The starting design was an 89-residue minibinder directed at an AraC effector-binding domain-containing protein from Actinomycetes.

Target sequence: MDIETRGAQPYAAVRATVTLETFAKIAHRFPEVMQWLADRELPILGAPFFRYLRVSGDEFEVEAGIPTIAEVPDEGEVFTATLPAGQYVVAVHEGSPDGLAAVTEGLLAHTVRFDRDGDRWGARLETYFTDPAVEPDSSKWTTEVAIRLAD

Starting binder sequence: GDDDDDDDLDGGDDDVRLKEILALLKEIMEEMNSVDVDKLPDDKKDKFFRIKDMVQEYIDAIESGDPDVHVSFRIVFILFFFFYKIILQ

In silico complex, binder last:
């Protein structure tokens, strides 16, 4: 576990409320974010991520997002927003993304004060760094869990 | 019994989840089959076929009932992103 200070980060995303059985809703819509950025000549400035806004029982309010340079006016289901600046606890995972649940559980077990109000999170992120075309062995992939701390 | 851990994004009914994942992988494959690969630069062509091979391997593993297959919506998300990164950049 490491604590990192991060600046604000604009991103483009789609958002959905899903369950484990309906998570396809957000995964299926992610290519729209890619096309939306391309159509507007907005840059991809970082790795793709999930942002978990709410984790409540069997429901998850989730964004599938891509870092970009600025918030812009939106129309339709793709929008821009900004990841908040602040301190984040960060854990890097090397291996299959199937291991991310255990990484998250490890971070949540620490006695730090998270930016959290009940089921809602200020910023709770999963970020996917490895291009599978460059590294097809998923045991060597690098992913990250980052959770914003309370101010 | 249905007291699965609701906070575990990898939990739930594996058969239903694998059907959804398989459907998404087949959608990726359909999109990849529609790409005019002769218009891609050689370095992107190599990456394209590596991702296509991976998608097919996951499809084959799920359809054959391979007990060692580890696939999730996160893997689908990764494959979509990096496929589209090839064709949109």
């Amino acid at each position: 576990m490491d604590i990192e200070t991060r600046g604000a980060q604009p991103y483009a995303a789609v958002r959905a409320t899903v369950t484990l059985e309906t998570f396809a809703k957000i995964a299926h819509r992610f290519p729209e974010v890619m096309q939306w950025l391309a159509d507007r000549e907005l840059p991809i400035l970082g790795a793709p991520f999930f942002r978990y806004l709410r984790v409540s029982g069997d429901e998850f309010e989730v964004e599938a997002g891509i870092p970009t340079i600025a918030e812009v006016p939106d129309e339709g289901e793709v929008f821009t927003a900004t990841l908040p600046a602040g301190q984040y606890v960060v854990a890097v995972h090397e291996g299959s993304p199937d291991g991310l649940a255990a990484v998250t559980e490890g971070l949540l077990a620490h006695t730090v004060r998270f930016d959290r109000d009940g089921d809602r999170w200020g910023a709770r992120l999963e970020t996917y760094f490895t291009d599978p075309a460059v590294e097809p062995d998923s045991s060597k992939w690098t992913t990250e869990v980052a959770i914003r701390l309370a101010d | 019994g249905d007291d699965d851990d609701d906070d575990d994004l990898d939990g739930g009914d594996d058969d239903v989840r694998l059907k959804e994942i398989l459907a998404l992988l087949k959608e990726i494959m359909e999109e990849m089959n529609s790409v005019d690969v002769d218009k891609l630069p050689d370095d992107k062509k190599d990456k394209f076929f590596r991702i296509k091979d991976m998608v097919q391997e996951y499809i084959d593993a799920i359809e054959s009932g391979d007990p060692d297959v580890h696939v999730s919506f996160r893997i689908v998300f990764i494959l979509f992103f990096f496929f589209y990164k090839i064709i949109l950049q």

All structures and outcomes described here were predicted by computer, and none was tested experimentally.

The binder's third helix supplied most of the interface. Its Phe77 and Phe81 lay in a hydrophobic patch that included target Phe30, Met34, Pro48 and Phe50, while its Arg74 paired with target Glu126. On one flank, the first helix rested against target Ala24 and His28. On the other, the second helix met the target loop around Pro132 and Ala133.

## Round 1: positions 24 and 51

The first variant had tyrosine in place of binder Leu24, which touched target Ala24 and His28, and valine in place of Ile51, which touched target Ala133. Predicted binding was weaker, and the starting design remained the running best.

Both new residues kept the same partners, but the salt bridge from binder Lys47 to target Asp131 disappeared. The bulkier tyrosine or the shorter valine may have shifted how the flanking helices sat.

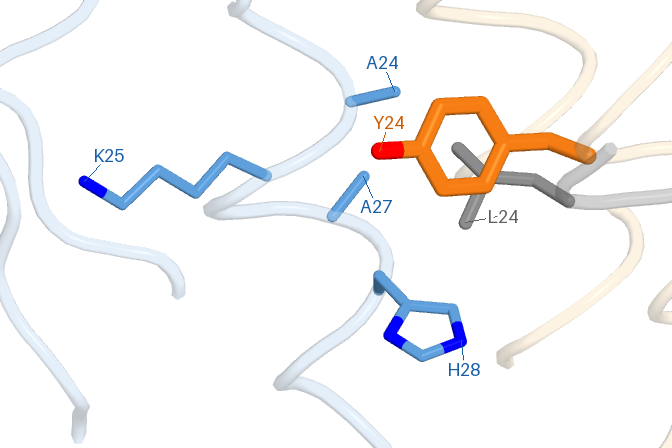
Tyrosine in place of Leu24 near target Ala24 and His28, with the old side chain gray, the new one orange and target residues blue. In every panel, a dashed line is a polar contact in that particular model; the text follows the consensus of the predictions, so the two can differ.

## Round 2: positions 6 and 82

Leucine went in place of Asp6, in the binder's acidic N-terminal tail, and tryptophan in place of Phe82. Asp6 had no lasting partner, whereas Phe82 lay against target Thr130, Asp131 and Pro132. The modelled interaction was essentially unchanged, and neither substitution was kept.

Tryptophan covered the same loop and added a hydrogen bond to the backbone of target Thr130. An extra hydrogen bond need not help, since both partners must give up water to form it.

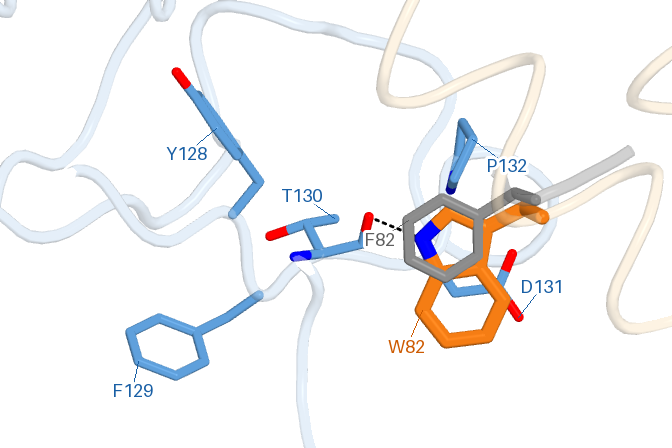
Tryptophan in place of Phe82, beside target Thr130, Asp131 and Pro132.

## Round 3: positions 24 and 27

The first helix received valine in place of Leu24, which touched target Ala24 and His28, and aspartate in place of Glu27, which hydrogen-bonded to that histidine. Predicted binding held level, so the running best stood.

The shorter side chains preserved these contacts, and Asp27 also leaned against the histidine. Retaining each residue's chemical character was apparently enough here.

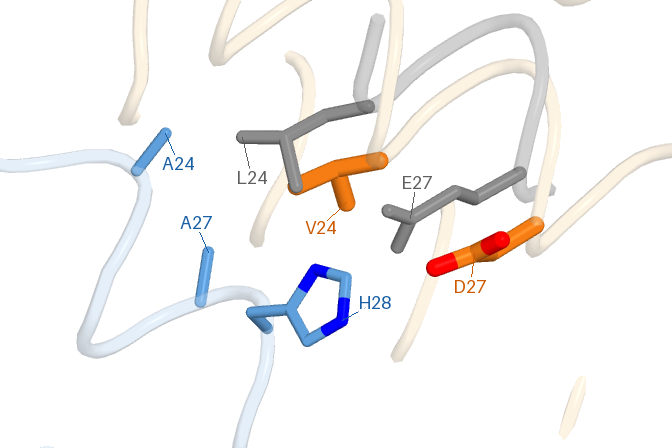
Valine in place of Leu24 and aspartate in place of Glu27, with target Ala24, Ala27 and His28.

## Round 4: positions 9 and 20

This round put phenylalanine in place of binder Leu9, which had no regular target partner, and arginine in place of Glu20, which grazed target Glu21 and Ala24. The result was a predicted loss, and the pair was dropped.

Phe9 found no partner, and Arg20 only brushed target Glu21 despite their opposite charges. Binder Glu27 lost its hydrogen bond to target His28, but contacts at the substituted positions explained little.

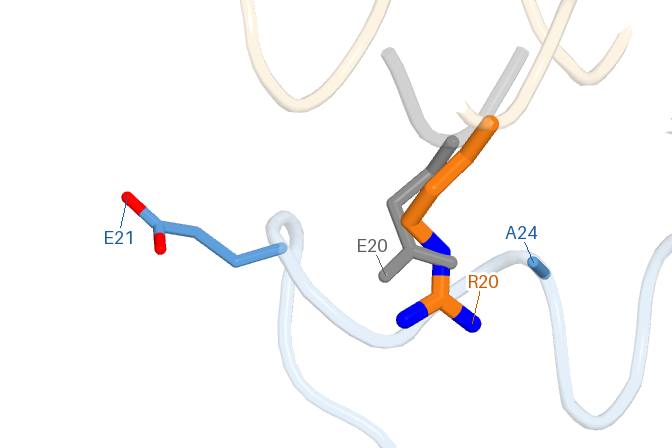
Arginine in place of Glu20, near target Glu21 and Ala24.

## Round 5: positions 77 and 85

Tryptophan was tried in place of binder Phe77, together with arginine in place of Lys85. Phe77 reached target Phe30, Pro48, Phe49, Phe50, Ala64 and Tyr128, while Lys85 skimmed target Met34. The modelled interaction got weaker, and the starting design stayed.

Trp77 touched only target Ala27 and Phe50, and Arg85 remained peripheral. The larger ring probably could not fit where phenylalanine had, although its effect was not isolated.

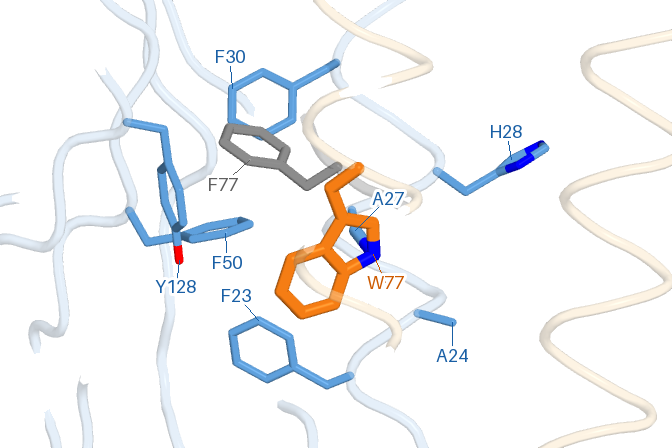
Tryptophan in place of Phe77, among target Ala27, Phe30, Phe50 and Tyr128.

## Round 6: positions 3 and 74

Next came isoleucine in place of Asp3, an unengaged tail residue, and lysine in place of Arg74. The arginine formed a salt bridge with target Glu126, touched Pro97 and Tyr128, and hydrogen-bonded to the latter. A predicted gain made this variant the running best, and both substitutions were carried forward.

Lys74 retained the salt bridge and lay against target Tyr128, while Ile3 made no lasting contact. A less bulky side chain may have suited position 74, though a contribution from the tail could not be excluded.

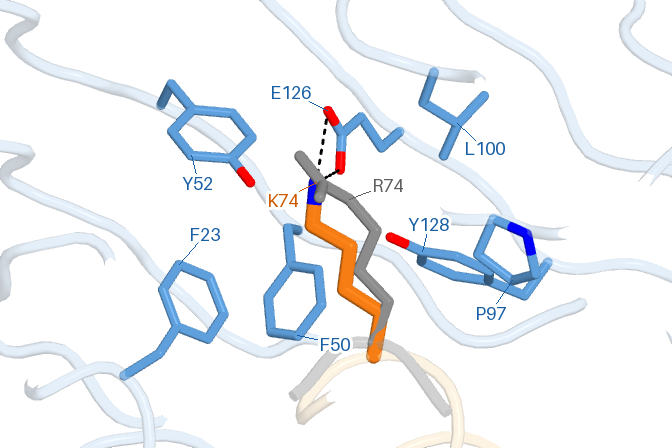
Lysine in place of Arg74, with target Pro97, Glu126 and Tyr128.

## Round 7: positions 6 and 77

Methionine went in place of the tail's partnerless Asp6, and alanine in place of Phe77, whose ring sat among target Phe30, Pro48, Phe50 and their neighbours. Predicted binding was stronger, and both substitutions joined the running best.

Met6 did not engage the target, and Ala77 touched target Ala27, Phe30 and Phe50. Nearby, binder Phe73 gained contact with target Ala27, while binder Lys74 reached target Phe23 and hydrogen-bonded to Tyr52. Removing the ring plausibly let the helix settle differently, although the two substitutions were not tested apart. A residue with extensive contacts can still be worth replacing.

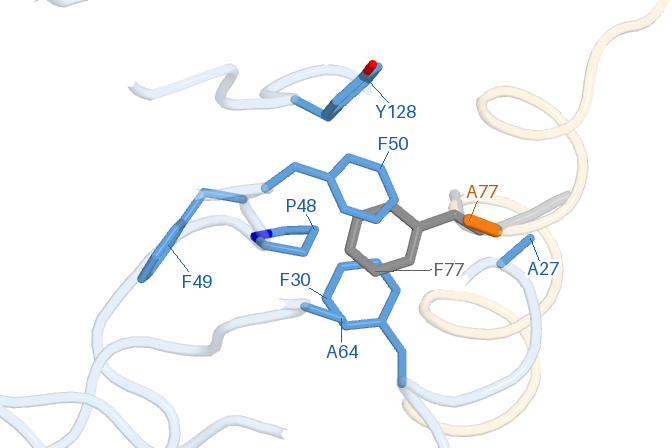
Alanine in place of Phe77, among target Ala27, Phe30, Pro48 and Phe50.

## Round 8: positions 73 and 88

The third helix received glutamate in place of Phe73, which covered target Phe23, Ala24 and Ala27, and phenylalanine in place of Leu88, which met target Met34 and Gln35. This brought a predicted loss, and neither was retained.

Phe88 kept the leucine's partners, but Glu73 touched only target Phe23. The likelier cause was a charged group set against a nonpolar surface, which offers nothing to replace its bound water.

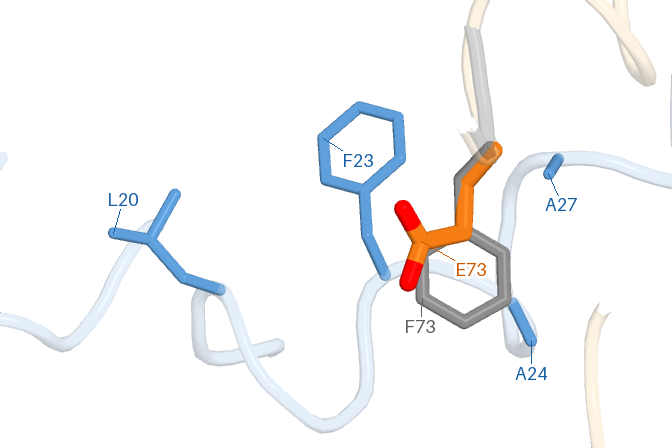
Glutamate in place of Phe73, near target Phe23, Ala24 and Ala27.

## Round 9: positions 16 and 51

Alanine was put in place of binder Val16, which lay outside the interface, and leucine in place of Ile51, next to target Ala133. Predicted binding was about the same, leaving the running best as it was.

Ala16 stayed uninvolved, and Leu51 added a contact with target Pro132. This edge of the interface seemed to accept either of these equally sized hydrophobic side chains.

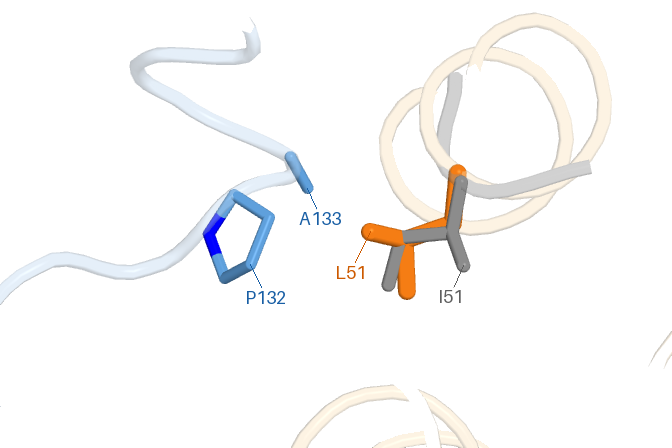
Leucine in place of Ile51, beside target Pro132 and Ala133.

## Round 10: positions 5 and 73

Leucine went in place of both Asp5, a tail residue without a partner, and Phe73, which rested on target Phe23, Ala24 and Ala27. There was no clear predicted gain or loss, and the variant was set aside.

Leu5 remained free, while Leu73 kept all the ring's partners. Taken with round 8, this suggested that position 73 needed hydrophobicity more than aromaticity.

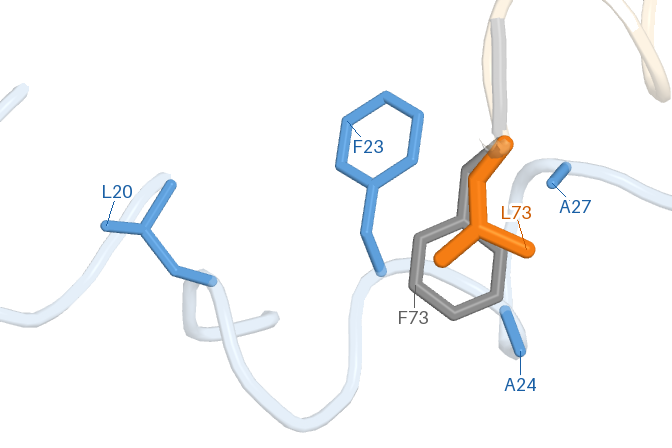
Leucine in place of Phe73, near target Phe23, Ala24 and Ala27.

## Round 11: positions 13 and 17

The first helix took phenylalanine in place of Asp13, whose negative charge lay close to target Glu21, and glutamate in place of Arg17, which formed a salt bridge with that same residue. The modelled interaction hardly changed, and the running best stood.

Phe13 made no persistent contact, and Glu17 only grazed target Leu20 and Glu21. Losing a repulsion may have offset losing an attraction, or neither may have mattered much.

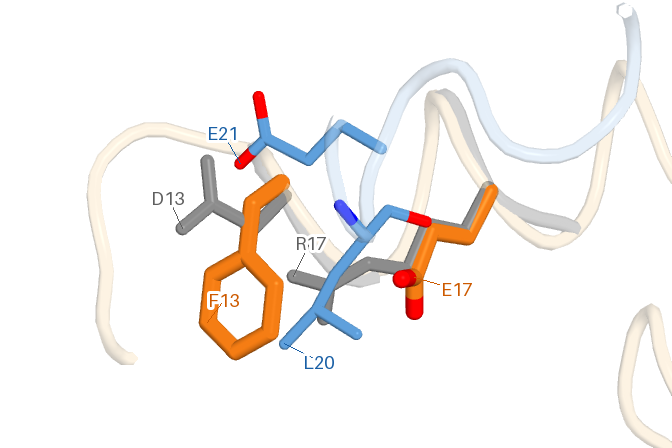
Glutamate in place of Arg17 and phenylalanine in place of Asp13, with target Leu20 and Glu21.

## Round 12: positions 3 and 70

Asparagine was tried in place of the tail's unengaged Ile3, with leucine in place of His70, a binder loop residue that brushed target Asp98 and Ser138. Predicted binding stayed level, and neither was adopted.

Asn3 found no partner, and Leu70 was as marginal as the histidine. The predicted gain in round 6 therefore seemed not to require isoleucine specifically.

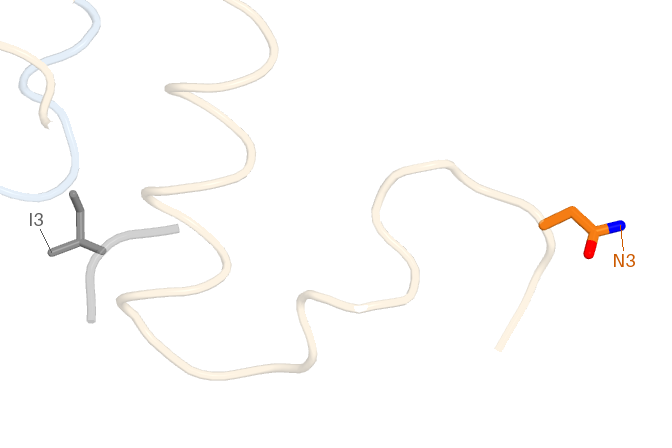
Asparagine in place of Ile3, with the old binder overlaid on the new pose and no target residue near enough to draw.

## Round 13: positions 2 and 17

Threonine went in place of binder Asp2, which had no regular partner, and glutamate again in place of Arg17, the salt-bridge partner of target Glu21. The modelled interaction was much as before, so nothing was carried forward.

Thr2 skimmed target Glu105, and Glu17 skimmed target Leu20. This time the bridge was lost with binder Asp13 still present, suggesting that it contributed little, as is common for exposed charge pairs.

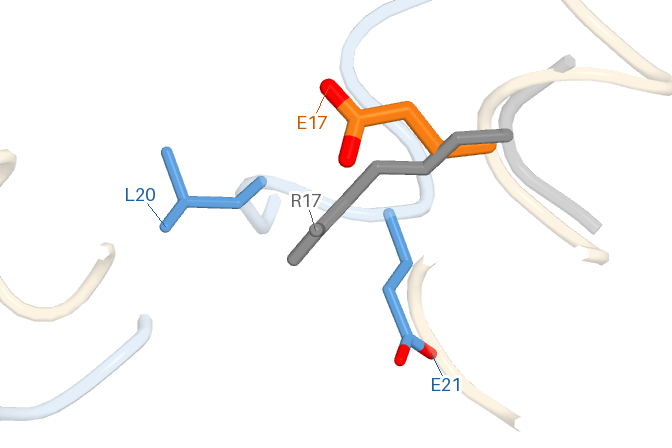
Glutamate in place of Arg17, near target Leu20 and Glu21.

## Round 14: positions 24 and 77

This variant had proline in place of binder Leu24, which touched target Ala24 and His28, and valine in place of Ala77, which touched target Ala27, Phe30 and Phe50. Predicted binding was far weaker, and both were discarded.

Val77 kept the alanine's partners, but Pro24 scarcely reached target His28. Binder Phe73 lost target Ala27, and binder Lys47 lost its salt bridge. Proline, lacking a backbone amide hydrogen, may have distorted the first helix, and the branched valine may have crowded the third. Their effects could not be separated.

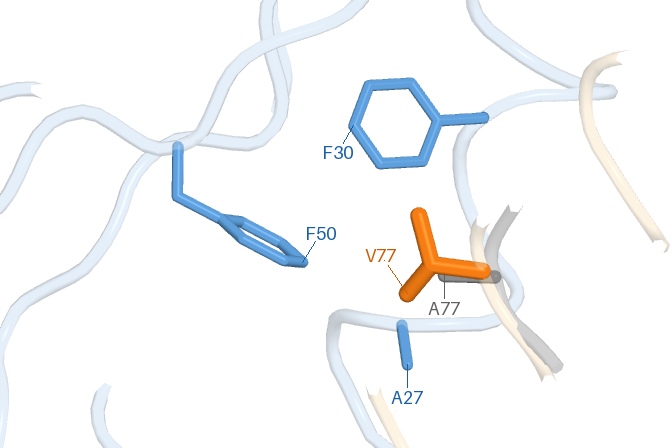
Valine in place of Ala77, among target Ala27, Phe30 and Phe50.

## Round 15: positions 77 and 82

Valine in place of binder Ala77 was now paired with leucine in place of Phe82. The alanine faced target Ala27, Phe30 and Phe50, and the ring lay along target Thr130 to Pro132. A large predicted loss followed, and the running best was retained.

The binder could not be placed reliably on the target, so no new contacts could be read. Valine was common to this round and the previous one, which cast suspicion on it, but loss of the aromatic ring may also have mattered.

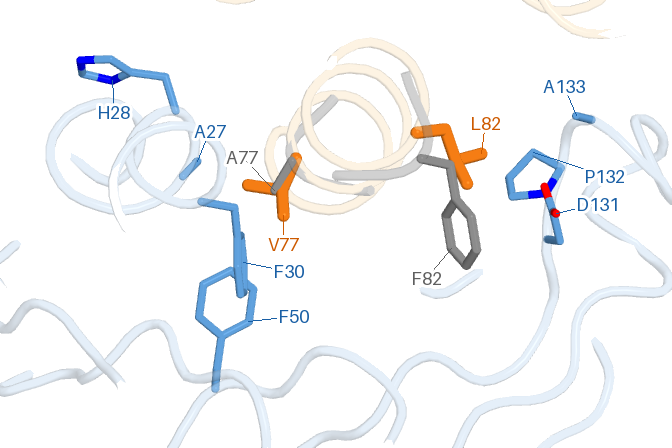
Valine in place of Ala77 and leucine in place of Phe82, with target Phe30, Phe50, Asp131 and Pro132.

## Round 16: positions 50 and 82

Glutamine went in place of binder Arg50, which hydrogen-bonded to the backbone of target Ala133, and tyrosine in place of Phe82, against target Thr130, Asp131 and Pro132. Predicted binding was little altered, and the pair was not kept.

Gln50 still touched target Ala133 without the hydrogen bond, and Tyr82 preserved the ring's contacts. As in round 2, another aromatic residue appeared to serve equally well against this loop.

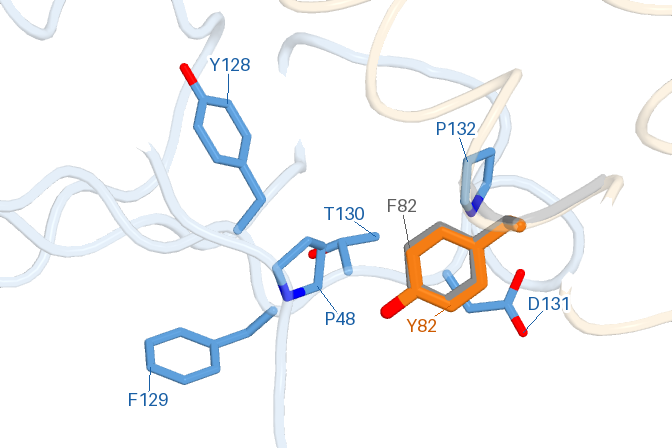
Tyrosine in place of Phe82, beside target Thr130, Asp131 and Pro132.

## Round 17: positions 54 and 74

Leucine was put in place of binder Met54, which touched target Pro132, Pro136 and Trp141, and glutamate in place of Lys74. The lysine lay against target Phe23, Phe50 and Tyr128, hydrogen-bonded to Tyr52 and paired with Glu126. The modelled interaction stayed about as strong, and the running best did not change.

Leu54 touched only target Pro136. Glu74 met target Pro97 and Tyr128, close to the like charge of Glu126. These contacts did not explain the tolerance, which suggested that the salt bridge was dispensable.

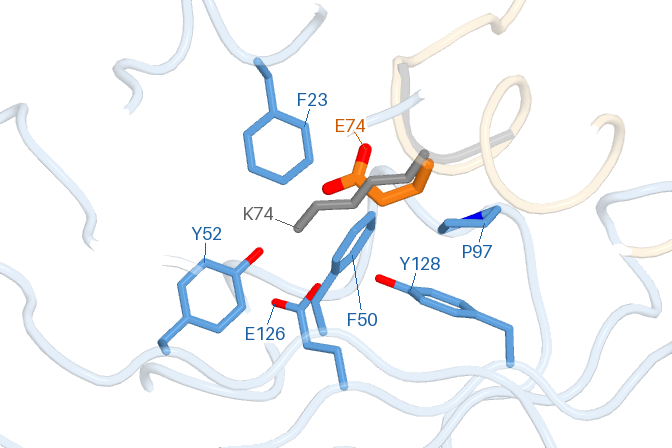
Glutamate in place of Lys74, with target Tyr52, Pro97, Glu126 and Tyr128.

## Round 18: positions 82 and 88

The third helix took glutamine in place of Phe82, which lay along target Thr130 to Pro132, and valine in place of Leu88, which met target Met34 and Gln35. The modelled interaction got weaker, and both were dropped.

Gln82 kept target Asp131 and Pro132 but lost Thr130, while Val88 only brushed target Gln35 and Ala38. Reduced hydrophobic coverage at either site could have accounted for the result.

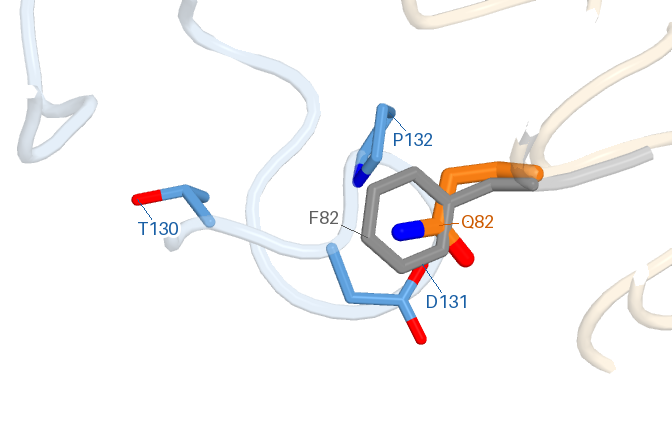
Glutamine in place of Phe82, beside target Thr130, Asp131 and Pro132.

## The design and its lessons

The overall best came from round 7, with isoleucine in place of Asp3, methionine in place of Asp6, lysine in place of Arg74 and alanine in place of Phe77. Its predicted binding was far stronger than that of the starting design, and its interface was modelled with confidence.

Final binder sequence: GDIDDMDDLDGGDDDVRLKEILALLKEIMEEMNSVDVDKLPDDKKDKFFRIKDMVQEYIDAIESGDPDVHVSFKIVAILFFFFYKIILQ

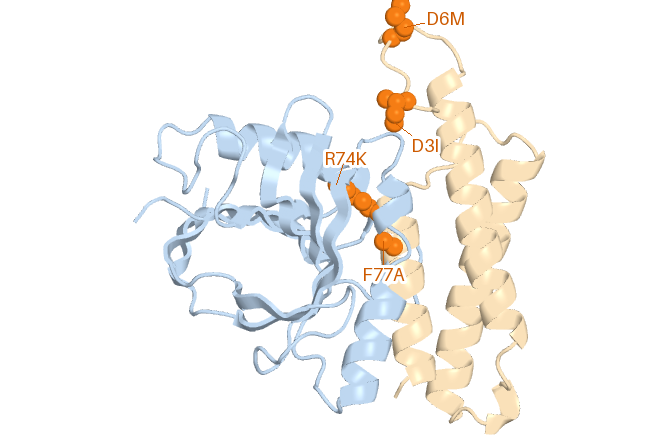
The whole final complex, with the target pale blue, the binder pale orange and side chains that differ from the start as orange spheres.

For this target, the predictions favored a largely hydrophobic central helix. Binder Phe80, Phe81, Tyr84 and Leu88 covered the region around target Pro31 and Met34, while binder Ile75, Ile78 and Leu79 faced the region around target Pro132 and Trp141. Of these, only position 88 was varied. Along the same helix, the preferred side chains appeared to be a small alanine at 77, a hydrophobic residue at 73 and an aromatic ring at 82. Lysine suited position 74, though its positive charge did not seem essential.

On the flanking helices, the predictions accepted leucine or valine at binder position 24 and isoleucine or leucine at 51, with little apparent reliance on the polar contacts at 17 and 50. Because substitutions always came in pairs, the warnings remained inferences. The predictions argued chiefly against valine or tryptophan at 77, glutamate at 73, proline or tyrosine at 24, and giving up the aromatic ring at 82.